# Fitting a helical minibinder to an Enterococcus aminopeptidase

The surface this binder covers is a mostly helical stretch of leucines, methionines and aromatic side chains, bordered by charged residues. It belongs to an aminopeptidase from Enterococcus, and the sequence shown may be just one domain of that protein. The binder is a two-helix minibinder of 64 residues.

Target sequence: MGWMDQLKENFSFSELTGLYQAYQKGNLDIKGLLNNDFLKKYTDFADLDAFMAKLGIKDENQIMDFLKDRGNRQKADQVVNAHTQFDSVIAMLKKALNQ

Starting binder: VLLFLIFLLLVAYEFEEEAERRERRGGEEEETRRRIRILRRIIRFLERLIREELRRFFRRRERQ

Here is the predicted structure of the unmutated complex.
């Protein structure tokens, strides 16, 4: 299932804008979302550094160009599917938000 | 925090690319253009937050 198909079913545009607005208003605490405790519970990664390395993210100066590449979104899904209890980035994100 | 922001940015990028594709096909242009403007605002905001968190993440490693 591709990213747009998953978004149509699981993560609407309204949900994205709602999260943005909630954060701006101080109604969303993001400090605990997808933290090391979450990673240890739901993934085979010990910490964020290990997860970032598997995605190939080593250099802060090039990170935005890396994230914009459409192929890298698919790679992120593959890493999540292979190393976590989730089928995709979107599934993992939804779990964190509903905790 | 950092991973959550990264995942949210990936979502925002996907929405933006789909909206831009629809704009090129000649869909309802005014609504699509409004979505693109909103998405670009969210993307710039997330990019700024991620850069700040990345400095903290990599700064710890550089001071070792």
């Amino acid at each position: 299932m591709g990213w747009m198909d998953q978004l149509k079913e699981n993560f609407s545009f309204s949900e994205l804008t709602g999260l943005y607005q909630a954060y701006q208003k101080g109604n969303l605490d993001i400090k605990g979302l997808l933290n090391n405790d979450f990673l240890k519970k739901y993934t085979d990664f010990a910490d964020l550094d290990a997860f970032m390395a598997k995605l190939g993210i080593k250099d802060e100066n090039q990170i935005m160009d890396f994230l914009k590449d459409r192929g890298n979104r698919q790679k992120a899904d593959q890493v999540v599917n292979a190393h976590t209890q989730f089928d995709s980035v979107i599934a993992m994100l939804k779990k964190a938000l509903n905790q | 925090v950092l991973l959550f922001l990264i995942f949210l940015l990936l979502v925002a990028y996907e929405f933006e690319e789909e909206a831009e594709r629809r704009e090129r096909r000649g869909g309802e242009e005014e609504e699509t253009r409004r979505r693109i403007r909103i998405l670009r605002r969210i993307i710039r905001f997330l990019e700024r937050l991620i850069r700040e968190e990345l400095r903290r993440f990599f700064r710890r490693r550089e001071r070792q």

All structures and binding outcomes here come from calculation, and none from experiment. Each trial mutates the best binder so far, called the reference, and is compared with it.

## The first helix and its neighbors

Trial 1, L8F, is predicted to be damaging. Binder L8 rests against target L16, and phenylalanine keeps that contact while reaching target L19 and Y20. The ring may be too bulky for this space, though the contacts show no clear cause. Touching more of the target does not guarantee a better fit.

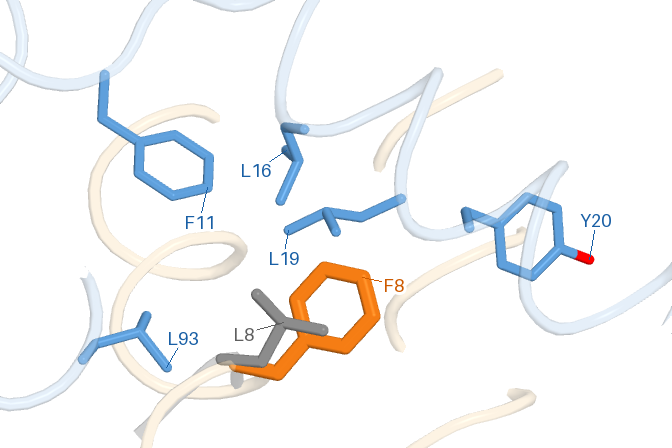
L8F beside target L16, L19 and Y20, with the old side chain gray, the new one orange and target residues blue. In every panel, a dashed line is a polar contact in that particular model; only those that persist from model to model count as bonds in the text.

Trial 2, E14H, scores far below the reference. Binder E14 lies against target W3, M4 and L7 and forms salt bridges with target R70 and R73. With histidine, the binder has no reliable predicted placement. A mostly neutral ring cannot replace a carboxylate beside arginines, which plausibly contributes to the loss.

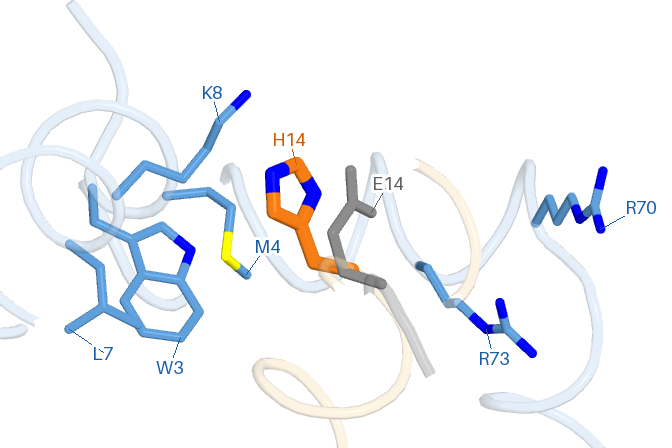
E14H with target W3, M4, L7, R70 and R73.

Trial 3 combines L9Y and I42M and is disfavored by the calculation. Tyrosine settles against target L67, which the leucine only grazed, while methionine keeps the isoleucine's contacts with target L16, T17 and Y20. Packing shifts elsewhere: binder F4 loses target L34, and binder V11 trades target F11 for L16. The new shapes may displace the first helix, but neither mutation can be singled out.

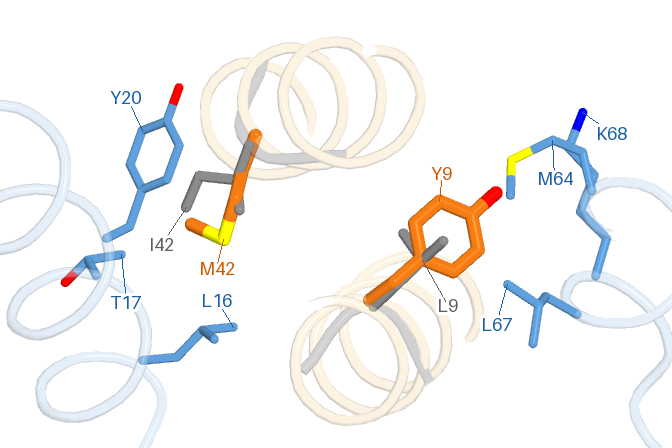
L9Y and I42M with target L16, T17, Y20, M64 and L67.

## The amino terminus

Trial 4, V1S, is predicted to be advantageous and becomes the reference. Valine sits against I30 and K31 in a target loop. Serine instead makes backbone-to-backbone hydrogen bonds with target I30 and L33, plus hydrogen bonds to the backbone of target L33 and L34. Loops often leave backbone groups available, and a small polar residue seems to use them better than a branched hydrocarbon can.

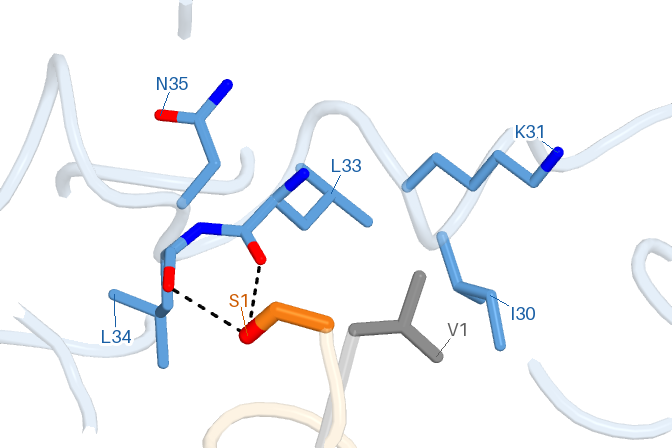
V1S beside target I30, K31, L33 and L34.

## Around the target's amino-terminal region

Trial 5 pairs E14K with F58A and is strongly disfavored. The first mutation puts a positive charge where glutamate paired with target R73. The second removes a ring that lay against target I57, K58 and D59. The model cannot place this variant with confidence, so repulsion and lost packing both remain possible causes.

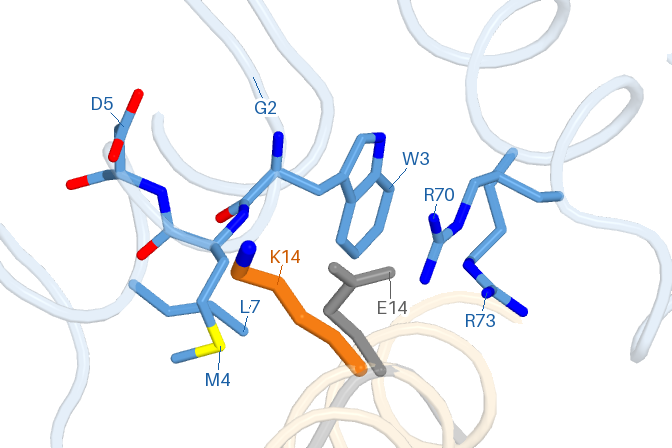
E14K near target W3, M4, R70 and R73, with the variant laid onto the earlier design's pose.

Trial 6, L39Q, scores below the reference. Both side chains touch target F13, so the partner is unchanged. The likely difference is chemical: leucine offers the ring a nonpolar surface, whereas glutamine's amide pays a price for leaving water.

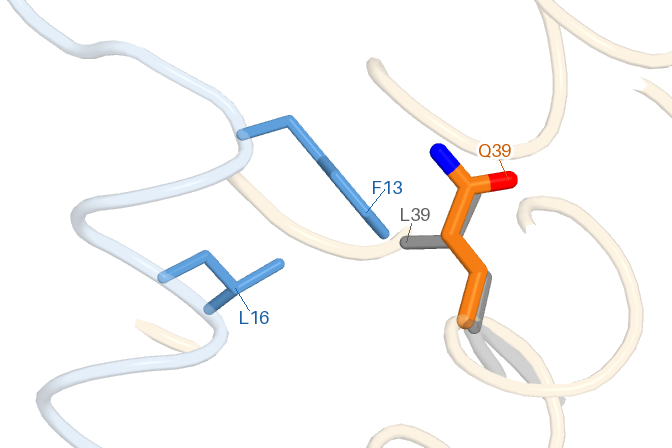
L39Q with target F13 and L16.

In trial 7, E14K alone is predicted to be severely damaging. Once more the binding arrangement is uncertain, now with binder F58 intact. Replacing the glutamate that pairs with target R73 is therefore enough to upset this reference, presumably in part through the reversed charge.

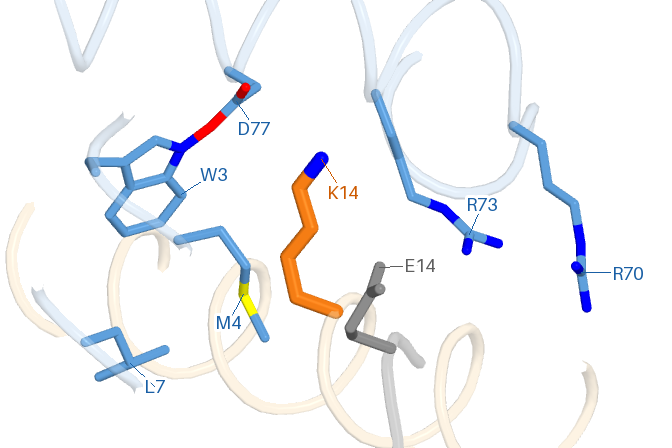
E14K with target W3, M4, L7, R70, R73 and D77.

Trial 8, F15P with R55F, scores far below the reference. Binder F15 nestles among target M4, L7, F11, S12, F13 and L16, and binder R55 touches target E60. No dependable complex emerges for the variant. Proline removes the aromatic ring and interrupts helical hydrogen bonding, making it the natural suspect, but R55F may contribute.

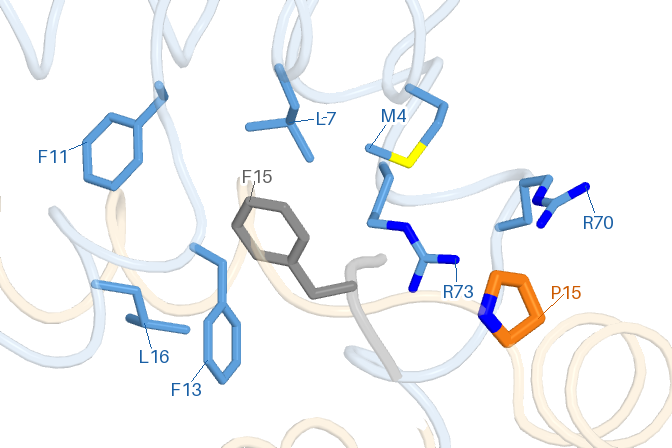
F15P among target M4, L7, F11, F13 and L16, with the variant laid onto the earlier design's pose.

## Along the second helix and across to the first

Trial 9, R35E with L49E, is predicted to be tolerated, with no gain that would replace the reference. Binder position 35 touches target F13 with either charge. Glutamate at binder position 49 keeps the leucine's contact with target Y23 and adds a hydrogen bond to it. These positions probably have enough access to water to accommodate a charge.

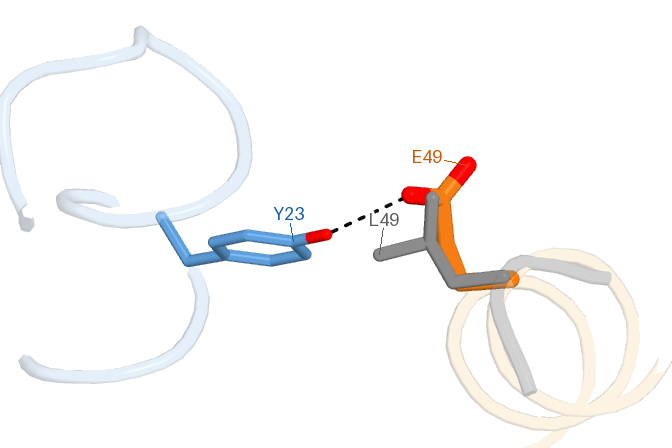
L49E beside target Y23.

Trial 10, L54F with F57Y, scores about level with the reference and is not kept. Phenylalanine at binder position 54 meets target E60 and I63, as leucine did. The tyrosine has no consistent partner, whereas binder F57 lay against target L48 and D49. This end of the helix appears to allow some rearrangement.

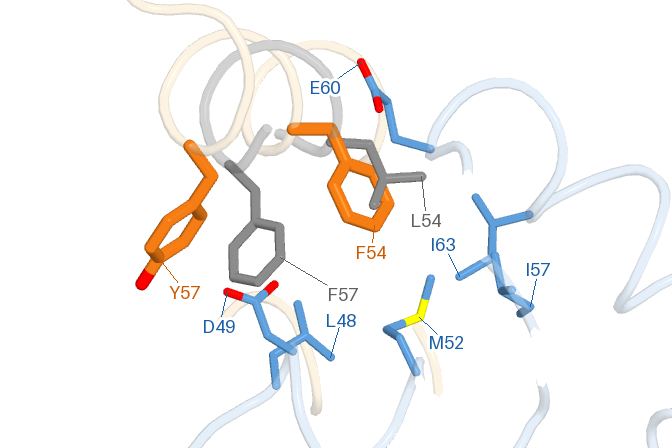
L54F and F57Y with target L48, D49, E60 and I63.

Trial 11 joins E14K to F57R and is predicted to be tolerated, leaving the reference in place. Lysine gives up the glutamate's contacts, including target R73, and forms a salt bridge with target D77. Arginine leaves target L48 and D49 for a salt bridge with target E60. Since E14K alone fares so poorly on the same reference, F57R appears to compensate, perhaps by supporting a shifted arrangement in which both positive charges find partners.

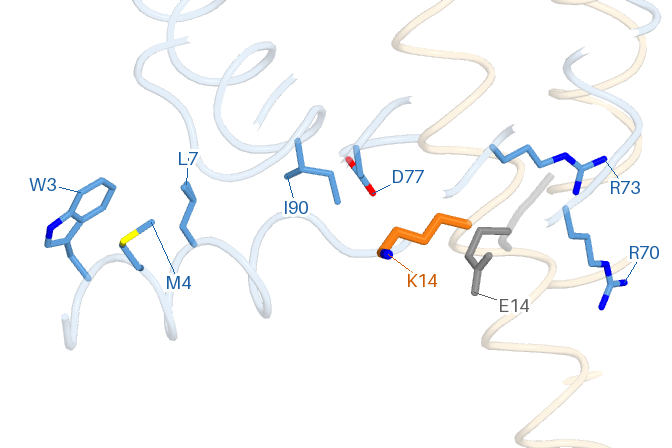
E14K with target W3, R70, R73 and D77.

Trial 12, A12G with I42V, is disfavored. Binder position 12 only brushes target L16 before and after. The shorter valine keeps target Y20 but loses T17. Reduced packing and glycine's tendency to destabilize helices are both reasonable explanations, and this pair cannot separate them.

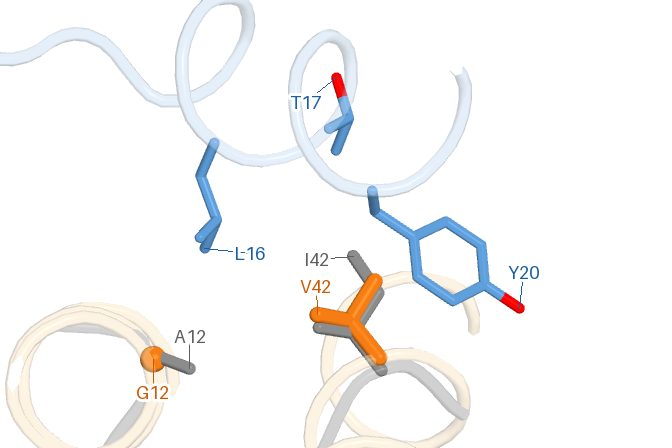
A12G and I42V with target L16, T17 and Y20.

## The central hydrophobic surface and its rim

Trial 13, I6M with R61K, scores above the reference and takes its place. Methionine touches target M52 and L67, as isoleucine did. Lysine keeps the arginine's salt bridge with target D49, with less packing against it. Elsewhere, binder L9 meets target L67 and binder E14 gains a hydrogen bond to the backbone of target M4. Flexible methionine may let the helix settle, but the credit belongs to the pair.

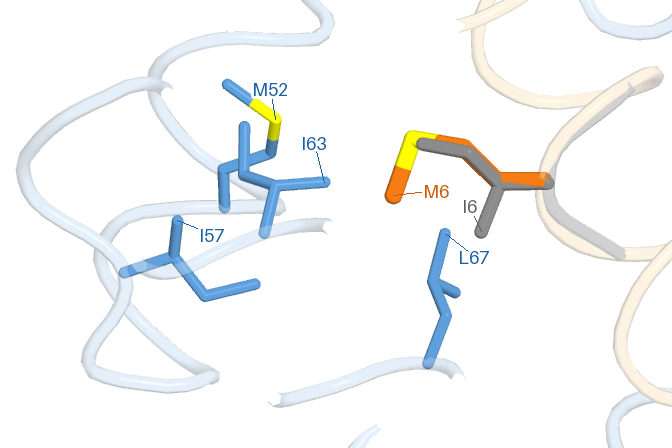
I6M with target M52, I63 and L67.

Trial 14, F7I with E47Q, is predicted to be tolerated but is not carried forward. Binder F7 reaches target L34, F51, V89, M92 and L93, of which isoleucine retains only V89 and L93. Glutamine stays against target M64, like the glutamate. The contacts do not explain why the lost packing costs so little.

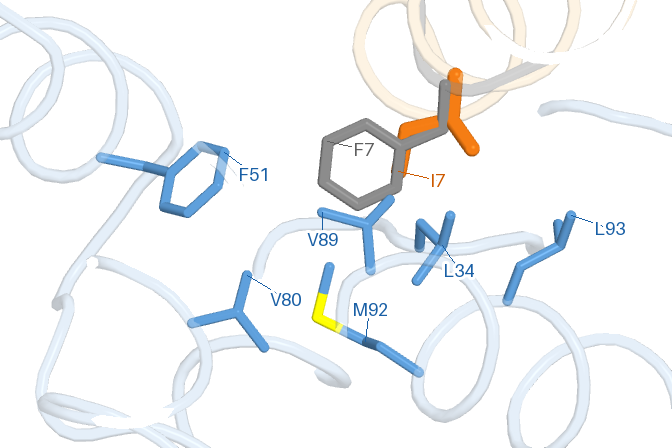
F7I among target L34, F51, V89, M92 and L93.

Trial 15, V11I with Y13M, scores much like the reference, which stands. Isoleucine keeps target L7 and F11 and extends to I90 and L93. Methionine keeps the tyrosine's contact with target K68 but loses L67. Gains at one site may offset losses at the other.

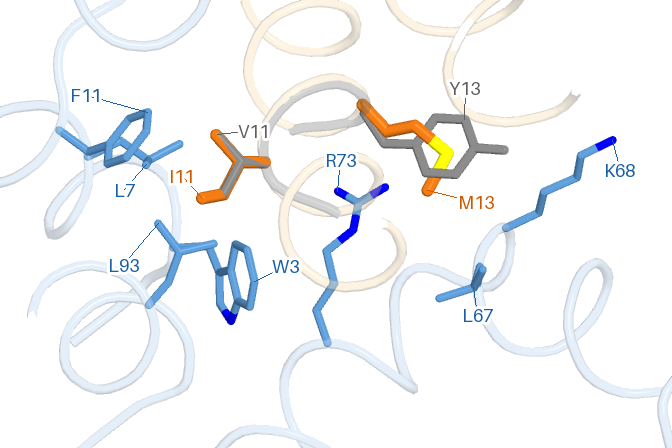
V11I and Y13M with target L7, F11, L67, K68 and L93.

## Charged patches and aromatic side chains

Trial 16, E14R, is strongly disfavored by the calculation. Glutamate's packing on target W3, M4 and L7, its hydrogen bond to M4 and its salt bridges with R70 and R73 all disappear. Arginine merely skims target I90. As with histidine and lysine substituted alone, the inference is that an acid suits this positive patch best.

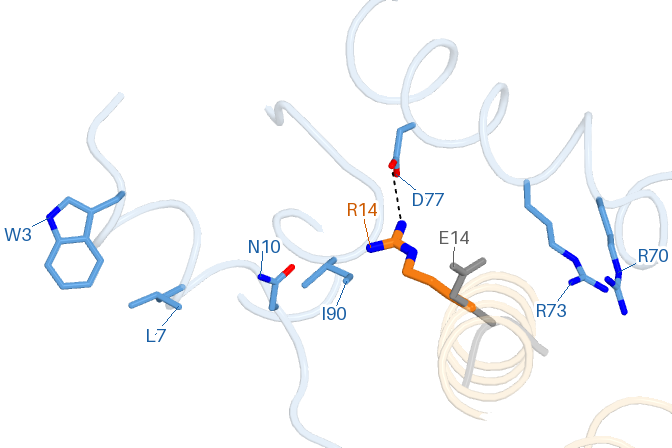
E14R with target W3, L7, R70, R73 and I90.

Trial 17, R51E with F57Y, is predicted to be advantageous and becomes the reference. Binder position 51 stays against target M64, but glutamate removes a positive charge from beside target K68. Binder F57 touched target D49 and M52; tyrosine touches L48 and D49 and hydrogen bonds to the D49 backbone. Both relief of repulsion and the new bond could help. F57Y brought no net gain alongside L54F in trial 10, so its value may depend on its surroundings.

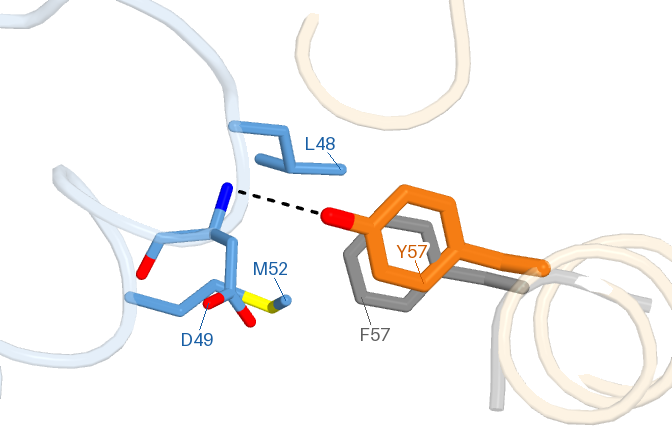
F57Y with target L48, D49 and M52.

Trial 18, F7A with F15V, scores below the reference. Of the phenylalanine's partners, alanine at binder position 7 keeps only target L93. Valine at position 15 hardly reaches target F11, F13 and L16, where the ring was closely surrounded. Shrinking both probably leaves hydrophobic space unfilled, although their separate costs are unknown.

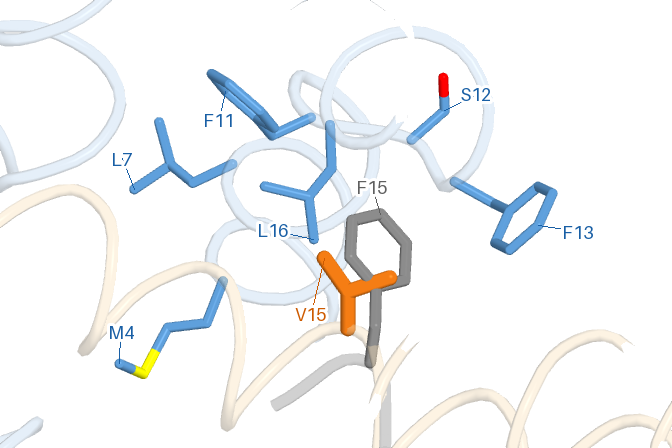
F15V among target M4, L7, F11, F13 and L16.

## What the target asks of a binder

The best design overall comes from trial 17. It carries V1S, I6M, R51E, F57Y and R61K, scores far above the starting binder, and has a confidently predicted interface.

Final binder: SLLFLMFLLLVAYEFEEEAERRERRGGEEEETRRRIRILRRIIRFLERLIEEELRRYFRRKERQ

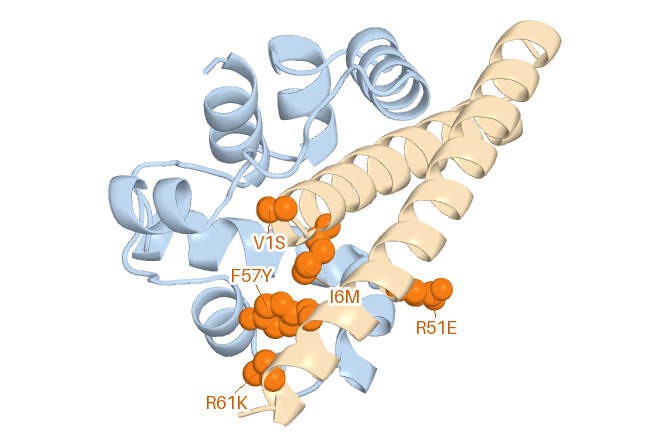
The whole final complex, with the target pale blue, the binder pale orange and side chains that differ from the start as orange spheres.

The predictions favor a hydrophobic first helix with polar residues at particular sites. Binder L3, F4 and F7 cover the target surface around L34, F51 and L93, while binder F15 fills the region around target L7, F11 and F13. Isoleucine at position 7 is tolerated in one pairing, but shrinking positions 7 and 15 together is disfavored. Serine at binder position 1 suits the backbone of the target loop. Glutamate at position 14, facing target R70 and R73, is the clearest preference: histidine, lysine or arginine alone is predicted to be very damaging, and lysine is tolerated only with F57R.

On the second helix, the calculation favors leucine at binder position 39 against target F13, and neither variant replacing binder I42 scores as well as its reference. Methionine at position 6 with lysine at 61, and glutamate at 51 with tyrosine at 57, are favored as pairs. Binder positions 35, 49 and 54 look more permissive. The predictions argue against phenylalanine at position 8 and, less certainly, against proline or glycine within the first helix. They favor side chains whose shape and charge match the local target surface, whether or not those side chains add contacts.